Fitting a minibinder to Bordetella cysteine dioxygenase

A protein surface that mixes exposed strand backbone, small hydrophobic side chains and a charged helix poses an awkward chemical problem: a binder has to cover the greasy parts while compensating every polar group it takes away from water. This site on Bordetella cysteine dioxygenase presented that mixture to a 68-residue minibinder.

Target sequence: MVEQSKGMQRRAAVQSLMDQVHIALDGREVTPVALKRIESALGALASIPGLFGPESFPPSGDTGGIALYQLHREPDDGIALYLNVLLPGKSSKPHDHTTWAAIAALQGAETNKVYRRVDDGSVPGRAKLEHVRTVVVQPGTTVGFMPADIHSIHGEGSEVIRHLHLYGRPLDKLDGRQGFDLESGTVTSYNKNYMTPAIVCGDLASV

Starting binder: MAYKTFAEVAEMARKGAPKDKSVKLRLPNGKLYELRIAEVEKDDDGWYFIKLEKDGVEINLNAKGVKA

Predicted structure:
């Protein structure tokens, strides 16, 4: 009898996700239909128990309360998969991604507030946002964002959050990503200099 | 009317529940919602994407991630 290790199962499952994502994209720019299929593939990965637990991917013990694991990164800075592990009570400011994104929950609940820009863009460094919907994300659900979508993430309850995040390009390559301050109306850079550095996992079978 | 689990909503979608059907949903964390079926999509592997929404609240179910 041959038993696959958890690490080997994890590597294979992530490769299966990547295959399905490439099928959905079919070498083209993302469409809303392709993004739904990507969400379904990411949700399927998230449904496999035991692959991304705290024994391999512990929460951060520092004052930031955020551990961002880079689980997979394609050659030439293509599609990247992360596991975002947050201590309770974390939220993000509204921001965009300049690429598509998908999120699937493994543990804990987040709400995603989605915004649209309602100013005309004529004043540099300024933006006015309108909250247009709230997406509930917890185990069994997903959310997808087109490249220009603006959202903020809000942790719910007292559980550690463990959510898979998939992006069309690695987070450290999203130089044009913007953050928005709702109270002041200012727009700031939301690039790699303002994010938690990713923890690169290497071979997923060894983690 | 009893609240349904994700699995029960997925079964409704498999049986062809109409668009805009109202569904009472219990989430895994115990929170309760009443939402409408906004979208149902199926892929070649039998996965269902099910969007539920009402009054600005949205939940996107992945049917393969939910046990029947």
């Amino acid at each position: 009898m041959v038993e696959q290790s958890k690490g080997m199962q994890r590597r294979a499952a992530v490769q299966s996700l990547m295959d399905q994502v490439h099928i959905a994209l079919d070498g083209r720019e993302v469409t809303p239909v392709a993004l739904k299929r990507i969400e379904s593939a990411l949700g399927a990965l998230a449904s496999i128990p035991g692959l991304f637990g705290p024994e391999s991917f512990p929460p951060s013990g520092d004052t930031g309360g955020i551990a961002l694991y880079q689980l997979h990164r394609e050659p030439d800075d293509g599609i990247a998969l992360y596991l975002n592990v947050l201590l309770p009570g974390k939220s993000s400011k509204p921001h965009d991604h300049t690429t598509w994104a998908a999120i699937a929950a493994l543990q804990g609940a987040e709400t995603n507030k989605v915004y649209r820009r309602v100013d005309d863009g004529s004043v540099p460094g300024r933006a006015k946002l309108e909250h247009v919907r709230t997406v509930v994300v917890q185990p069994g659900t997903t959310v997808g964002f087109m490249p220009a979508d603006i959202h903020s993430i809000h942790g719910e309850g007292s559980e550690v959050i463990r959510h898979l995040h998939l992006y069309g390009r690695p987070l450290d390559k999203l130089d044009g990503r913007q953050g928005f301050d709702l109270e002041s109306g200012t727009v700031t850079s939301y690039n790699k200099n303002y994010m938690t550095p990713a923890i690169v996992c290497g071979d997923l079978a060894s983690v | 009317m009893a609240y349904k689990t994700f699995a029960e909503v997925a079964e409704m979608a498999r049986k062809g529940a109409p668009k805009d059907k109202s569904v009472k949903l219990r989430l895994p964390n115990g929170k309760l919602y009443e939402l409408r079926i906004a979208e149902v999509e199926k892929d070649d592997d039998g996965w269902y994407f099910i969007k539920l929404e009402k009054d600005g609240v949205e939940i996107n179910l992945n049917a393969k991630g939910v046990k029947a």

All structures and binding changes described here were computational predictions, not experimental observations.

Round 1 tested V57N, and the mutant was predicted to bind far less avidly than the starting design, the first incumbent. Val57, on the binder's fourth strand, had lightly touched the target's Thr134 and Val136. With asparagine there, the binder could not be placed reliably, perhaps because a polar amide suited both the strand and these neighbors poorly.

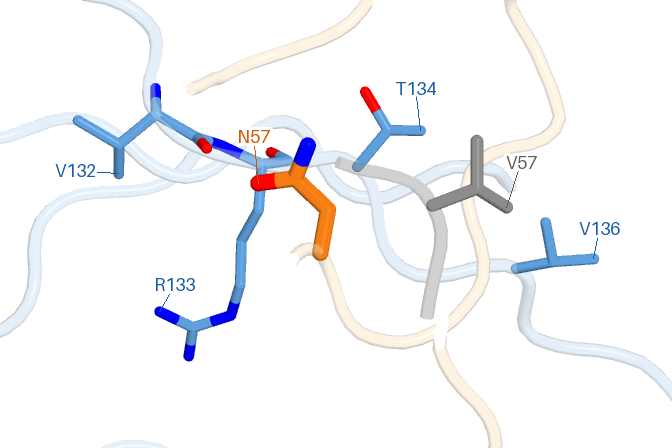
V57N near target Thr134 and Val136, with the old side chain in gray, the new one in orange and target residues in blue. Throughout, dashed lines are the polar contacts of just the one model drawn; the discussion ignores those that don't recur across predictions.

In round 2, the F49P and G65P variant was modelled as a much weaker binder. Both binder positions lay in loops, Phe49 resting against the target's Lys36 and Glu39, and Gly65 grazing its Ser47. No convincing complex emerged. Proline restricts the backbone, but this round could not show which replacement mattered.

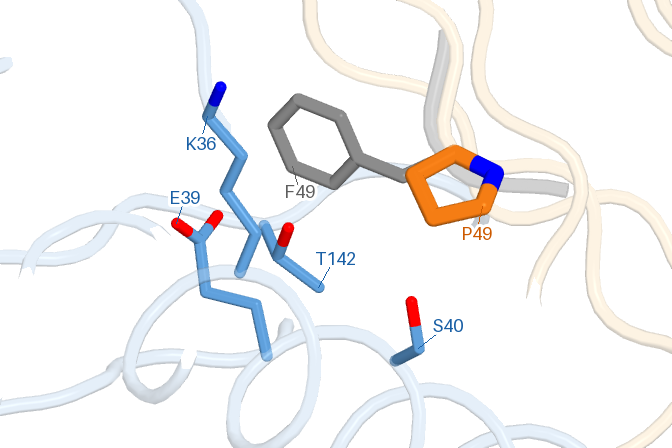
F49P beside target Lys36, Glu39 and Ser40.

Round 3 evaluated F49H with L61F, and the prediction was unfavorable. The binder's His49 leaned on target Ser40 instead of Lys36 and Glu39, suggesting that a polar ring covered their hydrocarbon stems less well. On the fourth strand, Phe61 only skimmed target Gly140, whereas leucine had also reached Thr141. A new hydrogen bond from binder Asn29 to target Gln138 did not compensate.

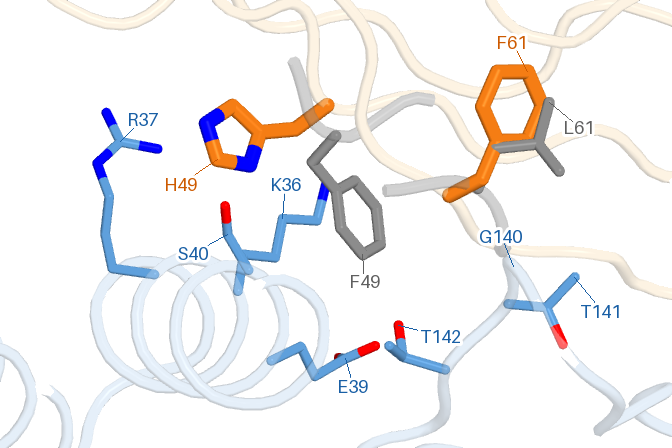
F49H and L61F with target Lys36, Glu39, Ser40 and Gly140.

The G56D mutant of round 4 was expected to bind far less avidly. The binder's loop residue Gly56 had formed a backbone hydrogen bond with target Thr134, and the variant had no dependable placement. That bond may have required a backbone shape easier for glycine than for aspartate.

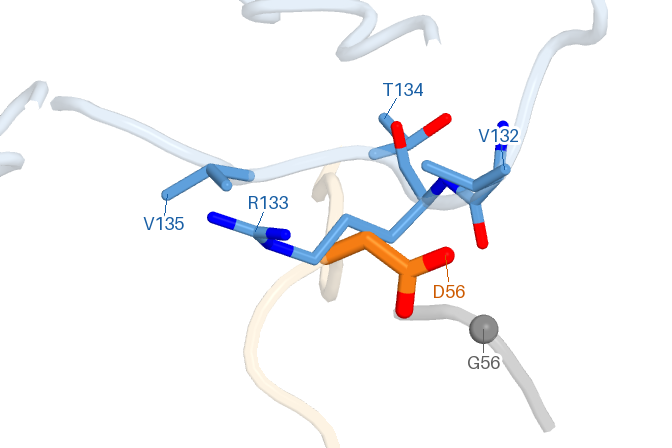
G56D near target Arg133 and Thr134.

Round 5's N60T variant was a much weaker binder in the prediction. Asn60, on the binder's fourth strand, had bonded to the backbone of target Thr142 through both its main chain and its side chain. Threonine left the complex unresolved, possibly because it could not reproduce the amide's bonding geometry.

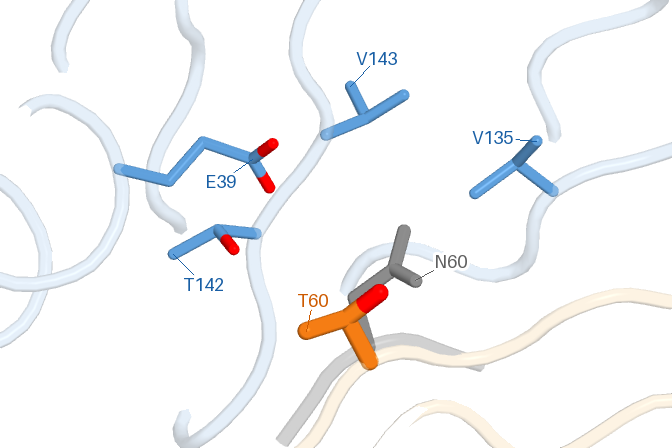
N60T beside target Thr142 and Val143.

Round 6 evaluated F6P with K21S, and the computed verdict was favorable. In the binder's first helix, Phe6 had lain against target Gly140 and Thr141, while Pro6 merely brushed Gly140. Position 21, on the first strand, made no lasting contact before or after. Elsewhere, binder Pro28 settled onto target Pro139 and binder Asn29 hydrogen-bonded to target Gln138. Removing the bulky ring may have let that loop approach, though neither replacement was tested alone. This design became the incumbent.

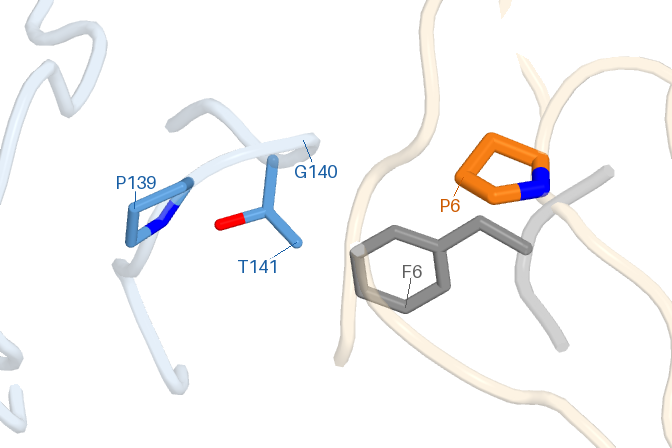
F6P near target Pro139, Gly140 and Thr141.

In round 7, the V57I and N60R mutant was predicted to bind far less avidly than the new incumbent. Binder Ile57 pressed more fully on target Thr134 than valine had. Binder Arg60 kept the backbone pairing with target Thr142 but traded asparagine's side-chain bond for a salt bridge to target Glu39, and the binder shifted. The long arginine may have pulled it out of alignment.

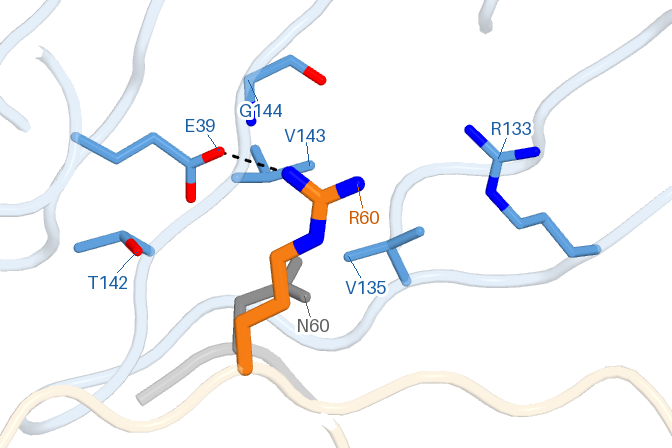
N60R with target Glu39 and Thr142.

The P28R and Y33M variant of round 8 was computed to be a much weaker binder. It replaced the loop proline resting on target Pro139 and the second-strand tyrosine covering target Val136, and no trustworthy arrangement was found. Flexible chains may have been poor substitutes for rigid rings.

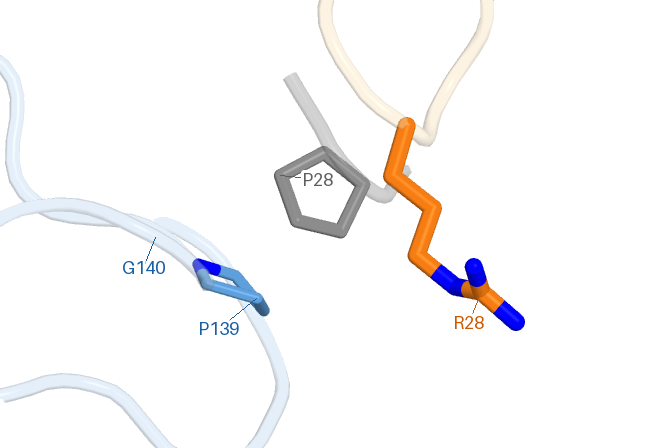
P28R near target Pro139 and Gly140.

Round 9 paired N29H with Y33R, and the predicted effect was unfavorable. Binder His29 lay against target Pro139 instead of bonding to Gln138, while binder Arg33 left target Val136 and took up a bond to Gln138. Binder Asp45 gained a salt bridge to target Arg37, and binder Val57 closed onto target Val136. Losses apparently outweighed these gains: the binder's Glu39, Trp47 and Gly56 gave up their respective contacts with the target's Lys36, Ala44 and Thr134.

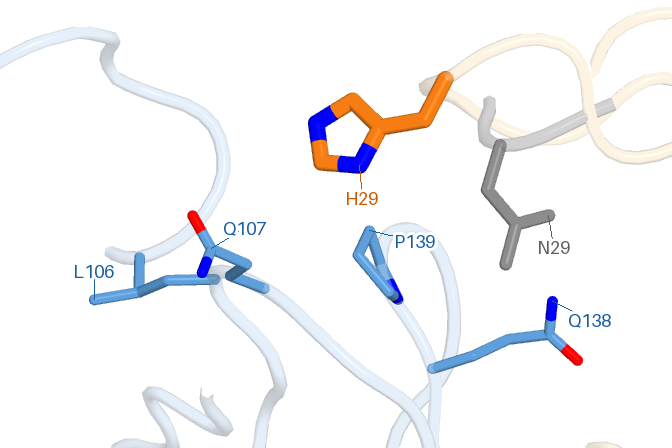
N29H beside target Gln138 and Pro139.

Round 10's L27Y mutant was expected to bind much less avidly. Leu27, on the binder's first strand, had nestled against target Gln138. With tyrosine, the binder's position became uncertain, perhaps because the larger ring did not fit.

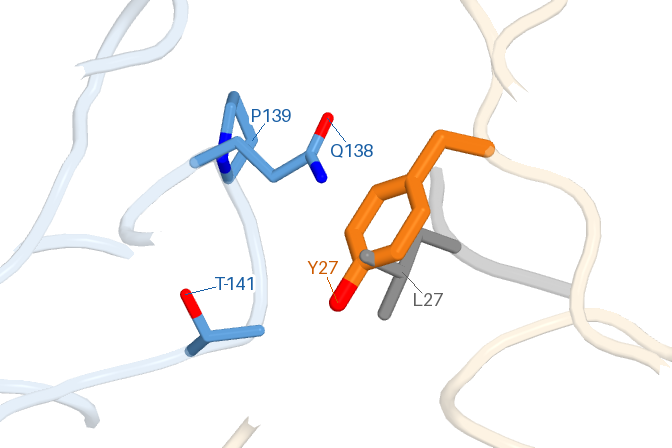
L27Y near target Gln138, Pro139 and Thr141.

In round 11, the E39Q and N60V variant was modelled as a far weaker binder, with no reliable complex. Glutamine removed the charge with which the binder's second-strand Glu39 had paired with target Lys36. Valine removed the amide that had bonded to target Thr142. Either loss could have been responsible.

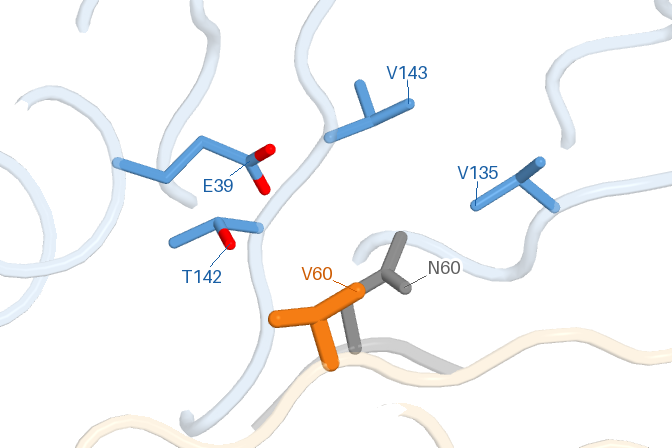
N60V with target Glu39, Val135 and Thr142.

Round 12 evaluated E41A with E58K, and the prediction was strongly unfavorable. The binder's loop residue Glu41 had rested on target Lys36. Its fourth-strand Glu58 had formed a salt bridge with target Arg133, lain against Val135 and paired with the backbone of Thr134 and Val136. The variant found no clear seat, plausibly in part because lysine put a positive charge beside that arginine.

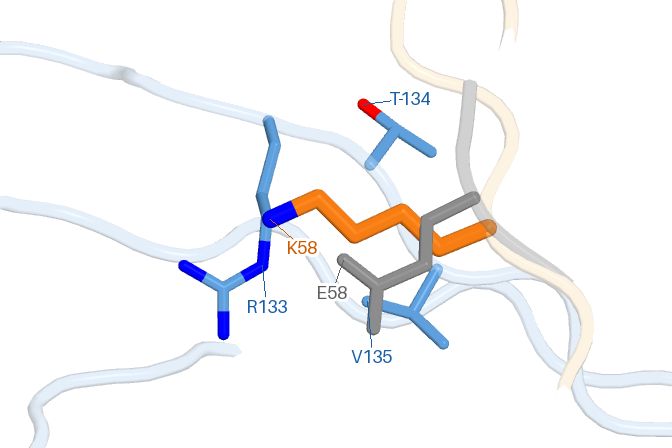
E58K beside target Arg133, Thr134 and Val135.

The E58A and N60V mutant of round 13 was predicted to bind far less avidly, and its placement was again uncertain. Both new residues could in principle make backbone bonds, but neither side chain could supply the former polar links to target Arg133 and Thr142. Strand pairing probably needed such support.

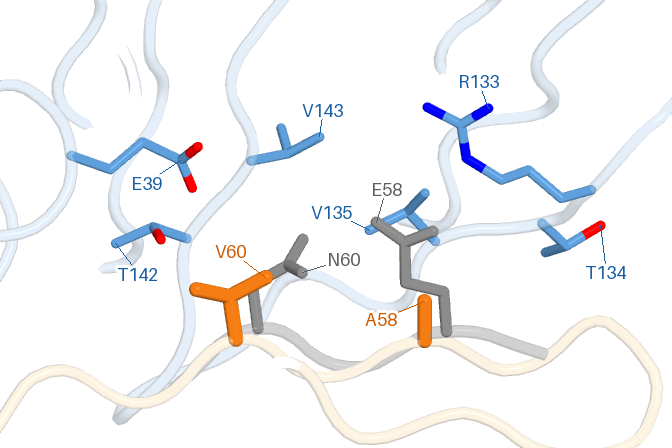
E58A and N60V with target Arg133, Val135 and Thr142.

In round 14, the N29D and V57I variant was modelled as a stronger binder and became the incumbent. Binder Asp29 preserved asparagine's packing and hydrogen bond with target Gln138 and added a bond through its backbone. Binder Ile57, like valine, only grazed target Thr134 and Val136. The visible gain was in the loop, though isoleucine might have helped by steadying the strand. The result also made N60R the likelier culprit in round 7.

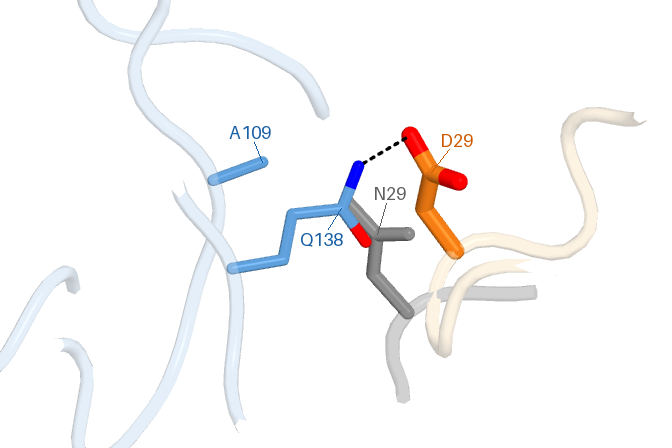
N29D near target Ala109 and Gln138.

Round 15 combined D29N with F49Y, and the computed effect was unfavorable. Binder Asn29 retained all of aspartate's contacts with target Gln138, so the backbone bond was not unique to aspartate. Binder Tyr49 left target Lys36 and Glu39 for a glancing contact with Ser40, echoing the earlier polar ring, histidine. The binder's Pro6, Leu27 and Asp43 also lost their respective packing against target Gly140, Val136 and Arg37. The tyrosine looked suspect, but its effect was not isolated.

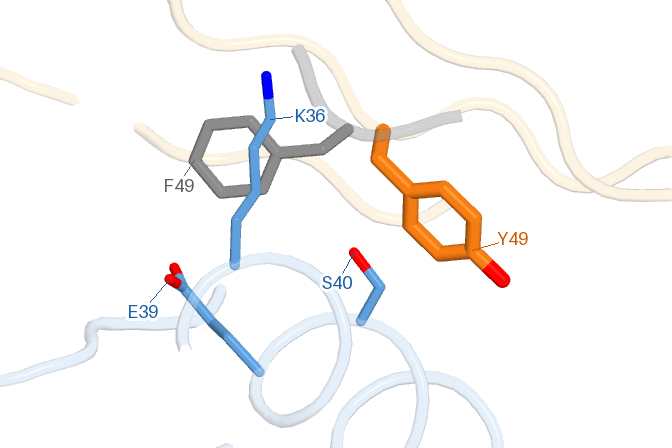
F49Y beside target Lys36, Glu39 and Ser40.

Round 16 tested F49P alone, and the mutant was predicted to bind more avidly, displacing the incumbent. Pro49 covered target Lys36 and Glu39 as phenylalanine had, but its loop neighbors rearranged. Binder Trp47 left target Ala44 and bonded through its backbone to target Ser40. Binder Tyr48 settled against target Lys36 and Arg37, where binder Glu41 and Asp43 lost packing. Proline may have favored a better-fitting loop shape, and round 2's loss probably reflected G65P or the earlier sequence background.

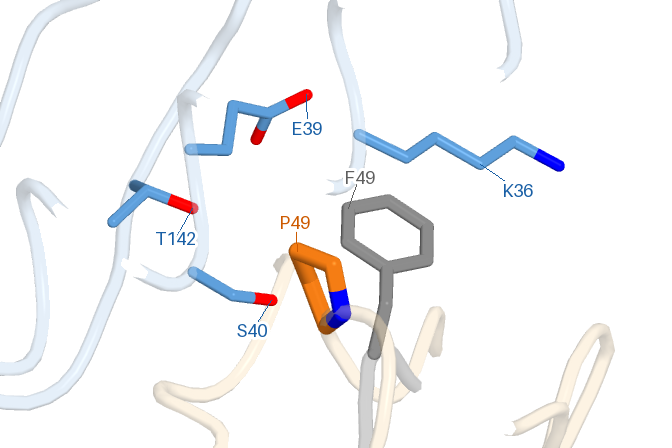
F49P with target Lys36, Glu39, Ser40 and Thr142.

The best design carried F6P, K21S, N29D, F49P and V57I. It was predicted to bind far better than the start, with a confidently modelled interface.

Final binder: MAYKTPAEVAEMARKGAPKDSSVKLRLPDGKLYELRIAEVEKDDDGWYPIKLEKDGIEINLNAKGVKA

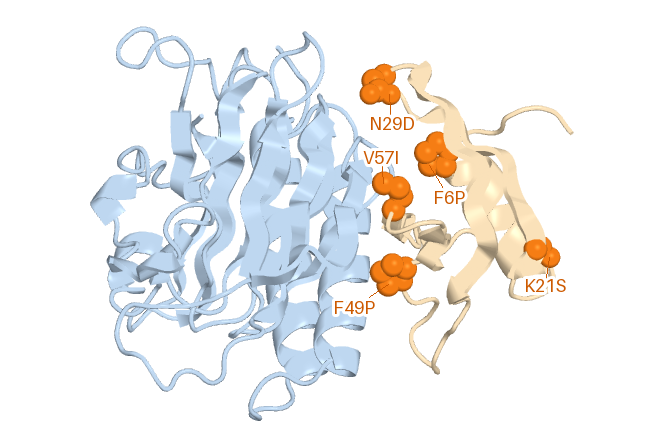
The whole final complex, with the target in pale blue, the binder in pale orange and side chains that differ from the start as orange spheres.

Overall, the predictions favored a binder whose Gly56, Glu58, Asn60 and Asn62 paired with the target's backbone at Thr134, Val136, Thr142 and Gly140. Along that stretch they preferred glycine at 56, a branched hydrophobic residue at 57, an acid at 58 facing target Arg133, and a short amide at 60. The binder's Leu27, Pro28, Tyr33 and Ile59 supplied nonpolar packing around target Val136 and the following loop, with a small hydrogen-bonding residue at binder position 29 meeting target Gln138.

Against the target's helix, the favored design placed acids at 39, 41 and 43 opposite target Lys36 and Arg37, with a nonpolar ring, preferably proline, at 49. The clearest replacements to avoid were aspartate at 56, asparagine at 57, threonine at 60 and tyrosine at 27. Paired replacements argued more tentatively against polar rings at 49, proline at 65, flexible chains at 28 and 33, and removing the acids that faced the target's positive charges.